The target, a transglutaminase-like enzyme from Eggerthellaceae, is represented by this sequence: MDIDFAKKKERRVFNNVKLLIRTYGPENARRIRLRVLEFNTARFLADIPETPPPRRHKLTNRKEEYAVDVKHPFRLVFTPDPASPKSADGAYDISEVTGIIILRVEDYHGN

The starting design is an 87-residue minibinder: MSKKDKKYIPFSKEEQAKRDKLKEKALKIAIKEPKKSPNGIYSELFILYLEYILEQLEYNYPHITKEDIVEVAKKGLGLKALLKIKQ

Computed backbone of the complex, before any changes:
């Protein structure tokens, strides 16, 4: 899939392994690199498994935001590329999504 | 984490098919990467794909090692050969 970034800062950090390690620590940096490699390998967003290791899931309180696991309790949050095909109700068909925008790495708490 | 190790977790046929497709594609890309320089050093990209394949196997094939994946990749073999390795 095509990968873009919402912010220049995140693009710079993700494209420099030393900055990635310094920002997130070595284990999170390793898992982030594997998730990004998986995104590059997959053709469609629907091809990313909903089971571990990625455990792709839609966020319940945020419109069209998805996450994959990195080192617990952190997750990599992204959205479908806005140019992606949509159904009549404005929802993305993730079986036809070929590009994503990385938004952030965040800590999540709770259930 | 005090959870039990998950050494074997059955996935649905659909989820297993997604995982197998990604593993096979990753292995095909790894086969094309330079496995060694003249000095016997593996490329960073080959190592990254190797780590990815190992991560994808940890739930269902925890007995497969880094050395096994390297051997399969050196021989230009596919995922089928890799998954035949017995415990």
């Amino acid at each position: 899939m095509d990968i873009d970034f919402a912010k220049k800062k995140e693009r710079r950090v993700f494209n420099n392994v030393k900055l990635l390690i310094r920002t997130y620590g070595p284990e999170n940096a390793r898992r982030i690199r594997l998730r990004v490699l998986e995104f590059n390998t997959a053709r469609f967003l629907a091809d990313i498994p909903e089971t571990p290791p990625p455990r792709r899931h839609k966020l319940t309180n945020r419109k069209e935001e998805y996450a994959v696991d990195v080192k617990h309790p952190f997750r990599l949050v992204f959205t479908p590329d806005p140019a992606s095909p949509k159904s009549a109700d404005g929802a993305y068909d993730i079986s036809e999504v070929t590009g994503i925008i990385i938004l952030r790495v965040e800590d999540y708490h709770g259930n | 984490m005090s959870k039990k190790d998950k050494k074997y977790i059955p996935f649905s046929k659909e989820e297993q098919a997604k995982r197998d497709k990604l593993k096979e594609k990753a292995l095909k890309i790894a086969i094309k990467e330079p496995k060694k320089s003249p000095n016997g050093i593996y490329s960073e990209l080959f190592i990254l794909y190797l780590e990815y394949i190992l991560e994808q196997l940890e739930y269902n094939y925890p007995h497969i090692t880094k050395e096994d994946i390297v051997e399969v990749a050196k021989k230009g073999l596919g995922l089928k050969a890799l998954l035949k390795i017995k415990q």

The target site has two neighboring parts. A helix presents hydrophobic Leu34 and Leu37 among Arg30, Arg33, Arg35, Glu38 and Thr41. The chain then passes through Ala46 and Asp47 into a proline-rich loop containing Pro49, Glu50, Thr51, Pro52 and Pro53. The binder's helix 2 lies mainly along the stretch from target Thr41 into this loop, while its helix 3 faces the target helix.

All structures and binding effects described here are inferred by computation, not observed in experiments. Each design is compared with the parent sequence, meaning the best one so far.

After K23M+E58K, the predicted affinity for the target is much higher. Binder position 23 in helix 2 loses a positive charge, and position 58 in helix 3 goes from negative to positive. Neither holds a lasting target contact before or after. Elsewhere, binder Glu15 gains packing against target Pro49, binder Glu15 and Arg19 add hydrogen bonds to target Thr51, and binder Lys25 loses its bond to the target's Thr41 backbone. The benefit may therefore be indirect. Both mutations are carried forward.

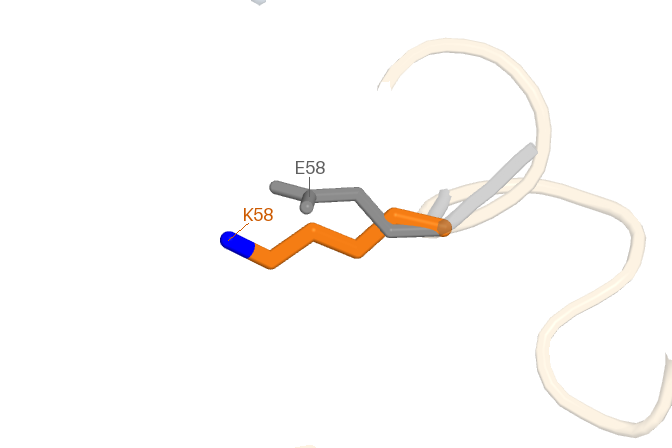
Close-up of E58K, with the old side chain gray and the new one orange; target residues, blue in close-ups, are too distant to appear here. Throughout, dashed lines are the polar contacts of just the one model drawn; the text goes by what most predictions agree on, which may be fewer bonds.

A30M+Q56L is likely an improvement in predicted binding. In helix 3, binder Leu56 rests against target Pro53 as glutamine does in the parent, and a nonpolar side chain plausibly suits the proline ring better. Position 30 in helix 2 stays out of the interface, while binder Tyr49 gains a hydrogen bond to target Thr41. The effects of the two mutations cannot be separated, and both enter the parent sequence.

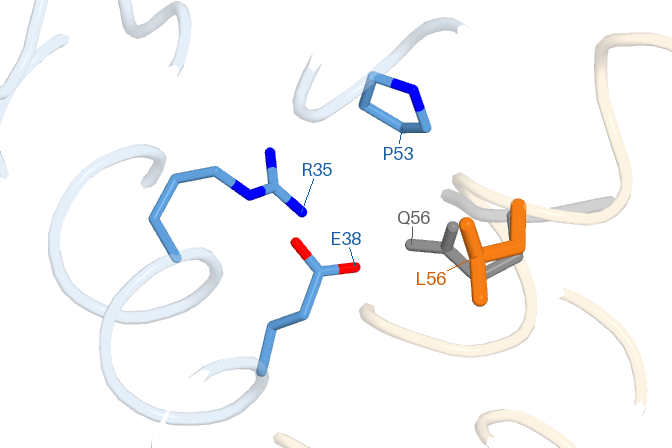
Q56L beside target Arg35, Glu38 and Pro53.

Against the target, the L48E+Y59R form is predicted to perform far worse than the parent sequence. No reliable bound arrangement emerges, so only the old contacts can guide us. In helix 3, binder Leu48 covers target Leu34 and Leu37, and binder Tyr59 lies against target Pro52 and Pro53. Both mutations bring charge to nonpolar surfaces, which probably cannot repay the cost of stripping away its water.

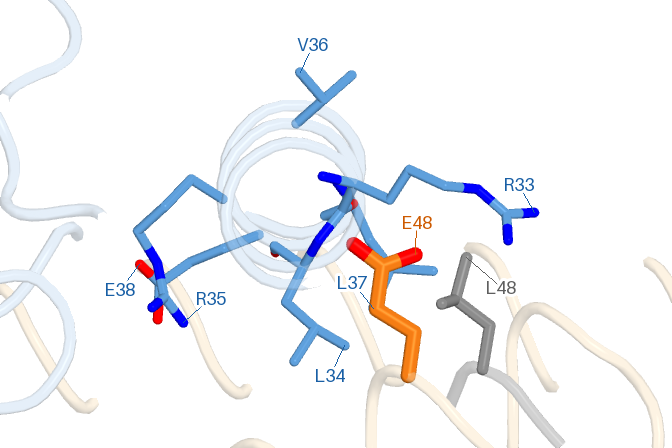
L48E overlaid on the parent's pose, with target Arg33 through Glu38.

If E15A+R19Q+L48M+E55P is introduced, the expected result is severely impaired binding, with the binder's placement uncertain. In the parent, binder Glu15 and Arg19 hydrogen-bond to the target loop, Leu48 covers the target's leucines, and binder Glu55 forms a salt bridge with target Arg35. Alanine cannot make side-chain hydrogen bonds, and proline both removes the charge and may distort helix 3. Any of the mutations could contribute.

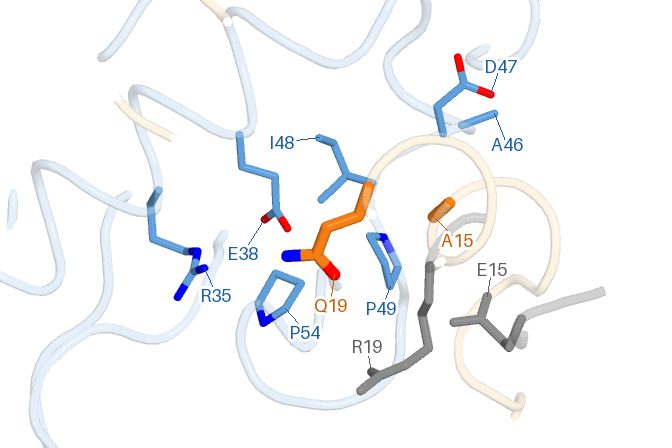
E15A and R19Q overlaid on the parent's pose, near target residues including Asp47, Ile48 and Pro49.

Per the model, K21H+Y49M+Y52Q+E55D probably lowers affinity sharply, leaving no dependable complex. The parent's Lys21 only grazes target Asp47, but its Tyr49 and Tyr52 both lean on target Leu37 and hydrogen-bond to target Thr41 and Glu38, respectively. The design gives up both aromatic rings, and the shorter binder Asp55 may struggle to reach target Arg35 despite keeping its charge.

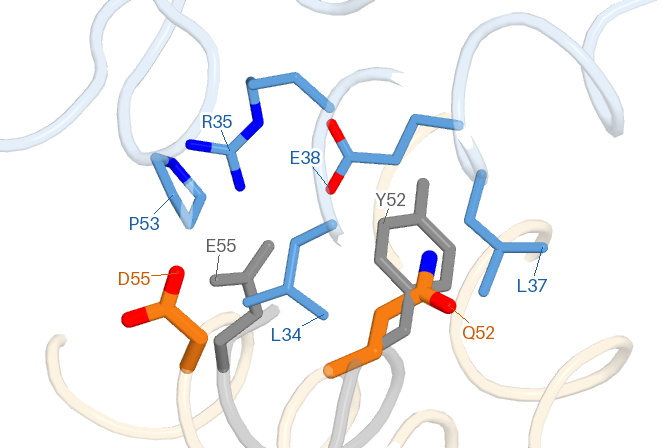
Y52Q and E55D with target Leu34, Arg35, Leu37, Glu38 and Pro53.

Computed affinity following P34V+E44D+Y49A+V70I turns out higher. In helix 3, E44D loses a salt bridge to target Arg33, while Y49A loses the hydrogen bond to target Thr41 and most contact with target Leu37. Binder positions 34 and 70, in helices 2 and 4, remain outside the interface. Meanwhile, binder Lys18 gains packing against target Asp47, and binder Lys25 recovers its bond to the target's Thr41 backbone. Helix 2 may settle better, though the contacts do not fully explain the gain. All four mutations are carried forward.

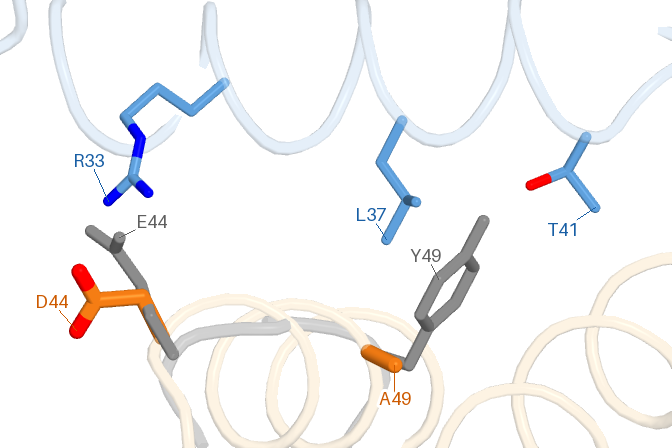
Y49A and E44D with target Arg33, Leu37 and Thr41.

After F11L+L48M, the modelled affinity is much lower. At binder loop position 11, leucine touches target Thr51 just as phenylalanine does. Binder Met48 retains target Arg33 and Leu37 but lets go of Leu34, and binder Glu15 and Arg19 both lose their packing against target Pro49. Branched leucine may fit the target helix better than flexible methionine, although the smaller side chain at position 11 could also be responsible.

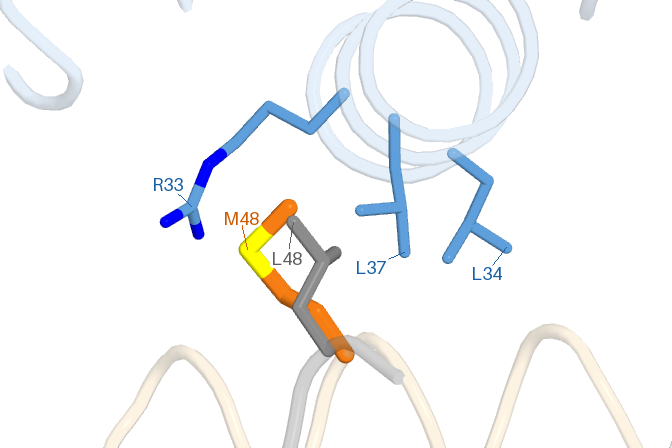
L48M with target Arg33, Leu34 and Leu37.

E15D+L22N is likely a setback for predicted binding. Binder Glu15 spans target Pro49, Glu50 and Thr51 and bonds to the loop backbone, whereas the shorter aspartate reaches only Thr51 and loses those backbone bonds. Binder Leu22, also in helix 2, nestles among target Thr41, Ala42 and Pro49; asparagine trades this for a hydrogen bond to the target's Asp47 backbone. Binder Ile9 picks up target Pro52, and binder Glu55 slips off target Leu34. The new contacts apparently do not make up for the lost ones.

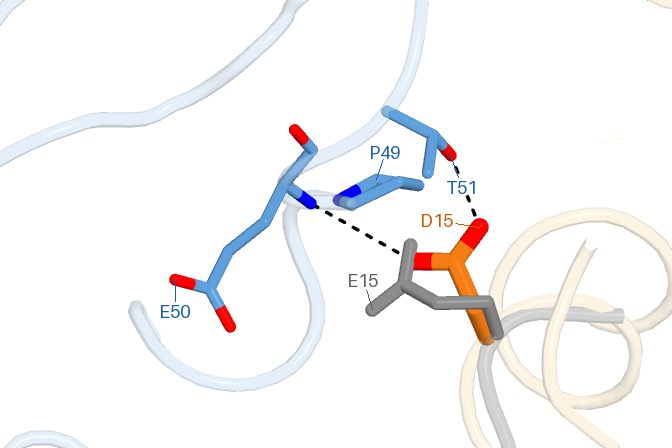
E15D with target Pro49, Glu50 and Thr51.

The L22P+L45F form is expected to perform far worse against the target than the parent sequence, and its binding mode is unresolved. Proline removes the leucine that meets target Thr41, Ala42 and Pro49, and, lacking a backbone NH, may disrupt helix 2. Binder Leu45 in helix 3 only brushes target Leu37, so the effect of a larger ring there is unclear.

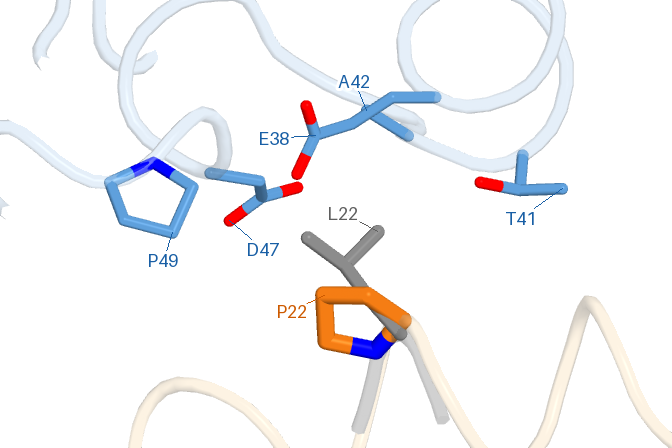
L22P with target Glu38, Thr41, Ala42, Asp47 and Pro49.

If R19K+I47E is introduced, the predicted verdict for binding is essentially no change. Binder Lys19 reproduces arginine's packing against target Pro49 and its hydrogen bonds to target Thr51 and the Pro52 backbone, suggesting that either long, positive donor can serve. Position 47 in helix 3 has no persistent target contact in either form. Binder Glu55 and Tyr59 lose packing against target Leu34 and Pro53, respectively, at no evident net cost. The parent sequence is retained.

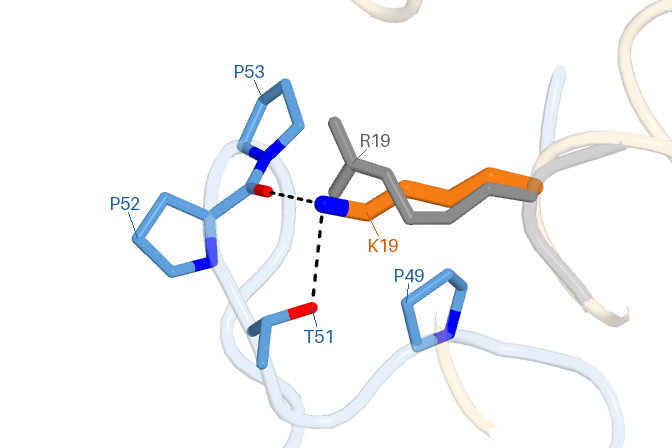
R19K with target Pro49, Thr51, Pro52 and Pro53.

According to the model, E15R+K18Y+Y52V+E55W probably reduces affinity greatly, and no trustworthy pose is found. In helix 2, the mutations replace Glu15, which grips the target loop, and Lys18, which bonds to the target's Ala46 backbone. In helix 3, valine lacks the reach and hydroxyl that Tyr52 offers target Leu37 and Glu38, and tryptophan cannot form a salt bridge with target Arg35. Both halves of the interface may suffer.

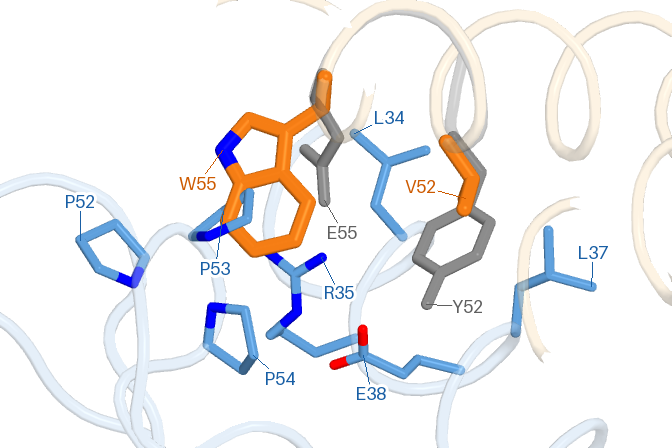
E55W and Y52V overlaid on the parent's pose, near target residues including Leu34, Arg35, Leu37 and Glu38.

Predicted affinity following K18I+K25A turns out much lower, with no well-defined complex. In the parent, these helix 2 lysines donate hydrogen bonds to the target backbone, Lys18 at Ala46 and Lys25 at Thr41. Neither new side chain can do so. Removing binder Lys18 should ease repulsion from target Arg56, so the result suggests that the bonding and packing of one or both lysines matter more.

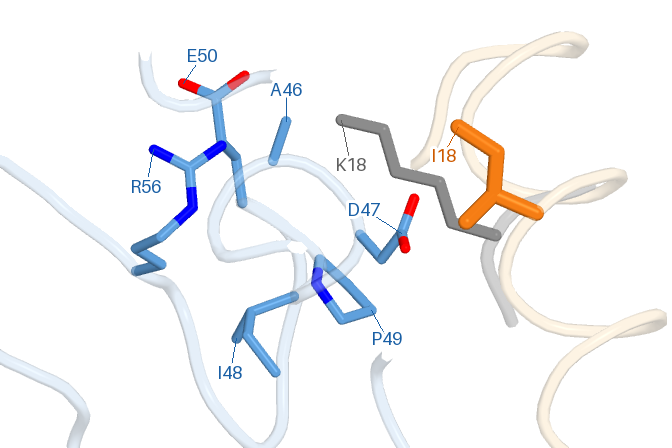
K18I overlaid on the parent's pose, with target Ala46 through Glu50 and Arg56.

After F11Y+L48T+E55K+L56K, the computed affinity is far lower, and the binder cannot be placed reliably. E55K would turn attraction to target Arg35 into repulsion. L48T shrinks the cover over the target's leucines, L56K brings charge to target Pro53, and F11Y adds a hydroxyl near target Thr51. The helix 3 mutations are plausible causes, but none is isolated.

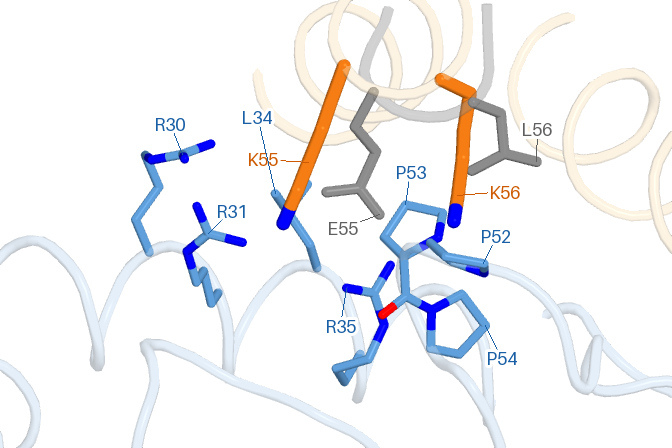
E55K and L56K overlaid on the parent's pose, near target residues including Arg31, Leu34, Arg35 and Pro53.

E15S+E51D is likely a step back in modelled affinity. Binder Ser15 only skims target Thr51, losing glutamate's hydrogen bonds to target Glu50 and Thr51. Binder position 51 in helix 3 is peripheral, going from faint contact with target Arg30 and Leu34 to faint contact with Leu34 alone. As with the earlier aspartate, the inference is that position 15 benefits from glutamate's reach, despite the like charge on target Glu50.

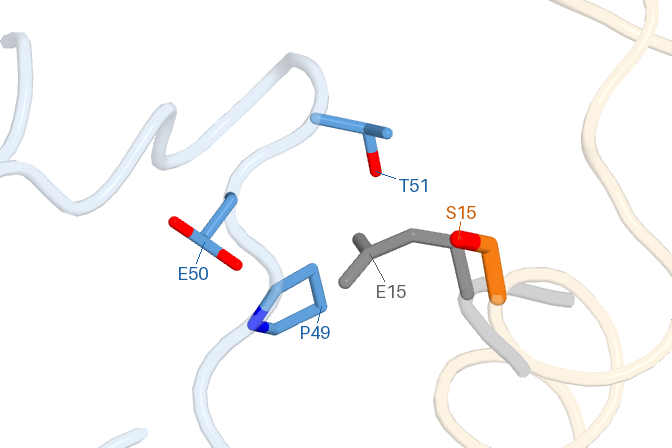
E15S with target Pro49, Glu50 and Thr51.

Against the target, L48A+A49M+L56K+Y59R is predicted to fare much worse than the parent sequence, without a convincing bound structure. All four mutations lie in helix 3. Alanine removes most of the side chain that meets target Arg33, Leu34 and Leu37, while methionine adds bulk next door. Binder Lys56 and Arg59 would face the target's Pro52 and Pro53 patch with charged groups, probably a poor substitute for leucine and tyrosine.

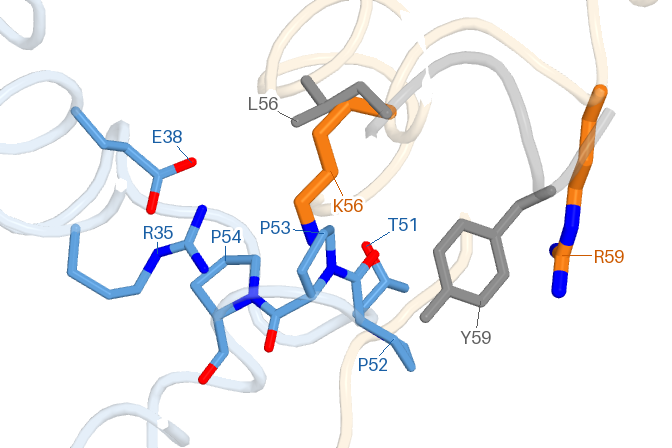
Y59R and L56K overlaid on the parent's pose, with target Arg35, Glu38 and Thr51 through Pro54.

If K18E+L22Q+A26V+E51R is introduced, binding is expected to be strongly impaired, and the new contacts cannot be assigned. Binder Glu18 might attract target Arg56, but it cannot donate lysine's hydrogen bond and would sit near target Asp47. L22Q makes a hydrophobic contact polar, as L22N does. The parent's Ala26 lightly touches target Thr41, and its Glu51 lightly touches target Arg30 and Leu34, so added bulk or positive charge there could also matter.

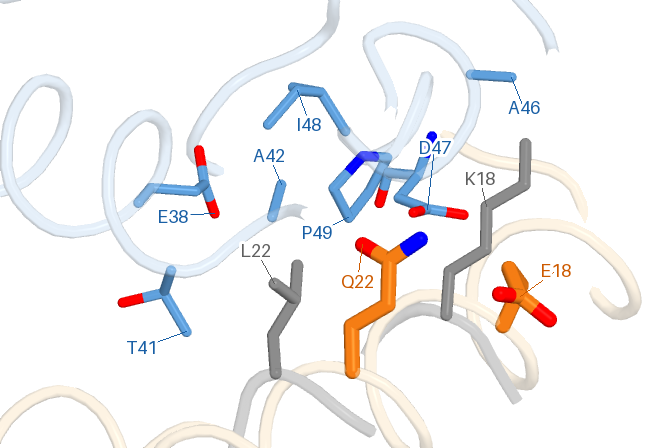
K18E and L22Q overlaid on the parent's pose, near target residues including Thr41, Ala46, Asp47 and Pro49.

Per the model, F11L+L22F+L48F+E51I probably weakens binding substantially, and no pose is well supported. The parent's Leu22 fits against target Thr41, Ala42 and Pro49, and its Leu48 against target Arg33, Leu34 and Leu37. Phenylalanine is also hydrophobic, but its rigid ring may be the wrong shape for these spots. Losing the binder's ring beside target Thr51, or its charge near target Arg30, may add to the cost.

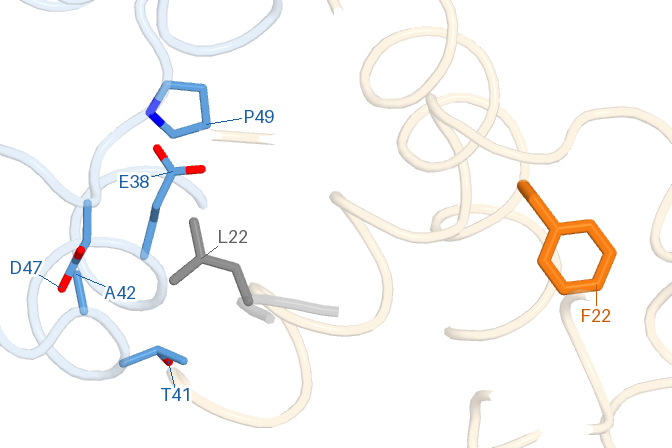
L22F overlaid on the parent's pose, with target Glu38, Thr41, Ala42, Asp47 and Pro49.

Modelled affinity following E15F+L48F+A49M+E55Q turns out far lower, with the geometry left uncertain. Binder Phe15 cannot make glutamate's hydrogen bonds to the target loop, and neutral Gln55 cannot keep the salt bridge to target Arg35. The larger side chains at binder positions 48 and 49 may also crowd target Leu37.

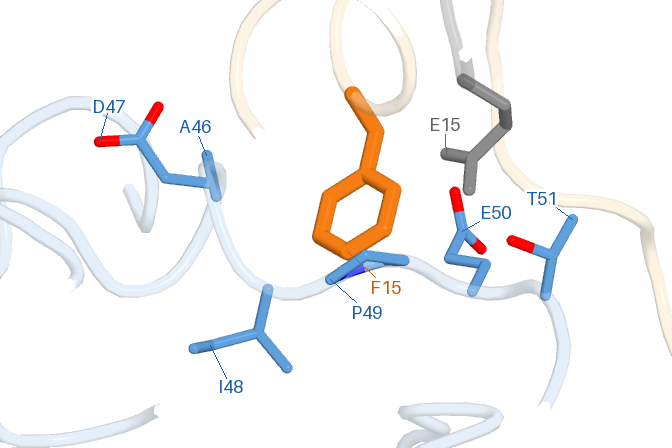
E15F overlaid on the parent's pose, with target Ala46 through Thr51.

After R19M+E51L, the predicted affinity is much lower, and no credible complex is obtained. Methionine is long but cannot donate the hydrogen bonds that binder Arg19 makes to target Thr51 and the Pro52 backbone. Since the design with lysine preserves those bonds and holds level, their loss is a reasonable explanation. Replacing the peripheral binder Glu51 with leucine may contribute too.

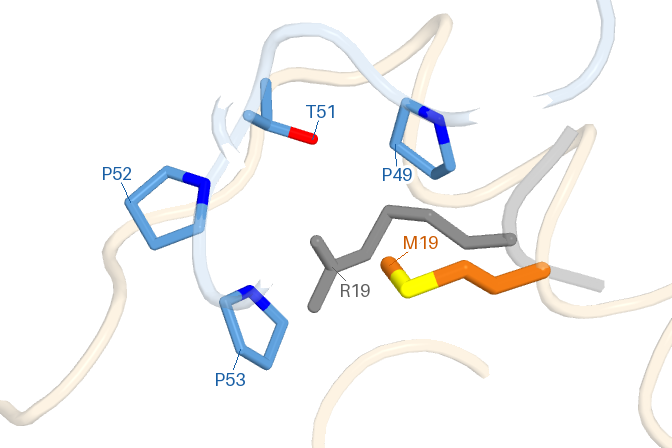
R19M overlaid on the parent's pose, with target Pro49, Thr51, Pro52 and Pro53.

The best design overall carries K23M+A30M+P34V+E44D+Y49A+Q56L+E58K+V70I. It has a confidently modelled interface and is predicted to bind far better than the start. Its sequence is: MSKKDKKYIPFSKEEQAKRDKLMEKALKIMIKEVKKSPNGIYSDLFILALEYILELLKYNYPHITKEDIIEVAKKGLGLKALLKIKQ

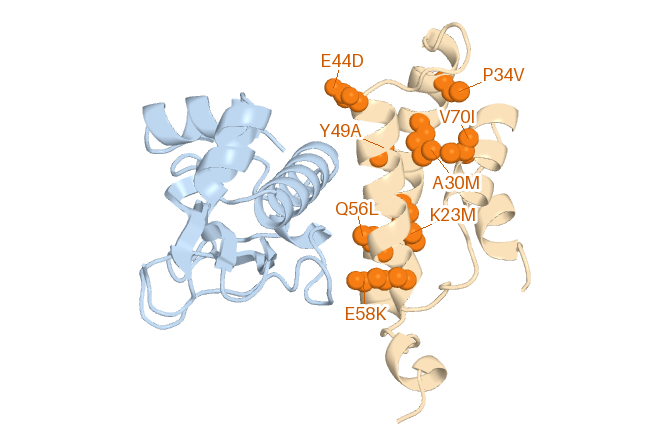
The final complex, with the target pale blue, the binder pale orange and side chains that differ from the start as orange spheres.

For this target, the predictions favor a binder that combines long hydrogen-bonding side chains with closely fitted nonpolar ones. Along helix 2, that means glutamate at 15 and arginine or lysine at 19 for the target loop, lysines at 18 and 25 for the target backbone, and leucine at 22 against target Thr41, Ala42 and Pro49. Binder Phe11 adds packing at target Thr51.

Along helix 3, they favor leucine at 48 over target Leu34 and Leu37, tyrosine at 52 for target Leu37 and Glu38, glutamate at 55 opposite target Arg35, and leucine at 56 with tyrosine at 59 against the target's prolines. The starting binder's Glu44 and Tyr49 contacts appear dispensable, and positions outside the interface deserve attention, since every improved design changes at least one.

Because the mutations come in groups, these preferences remain inferences. With that caution, the predictions argue against shortening binder Glu15, removing the hydrogen-bond donors of helix 2, giving up the salt bridge to target Arg35, placing charge against the target's nonpolar patches, changing the shape or polarity of binder Leu22 and Leu48, and putting proline within the contact stretch of either helix.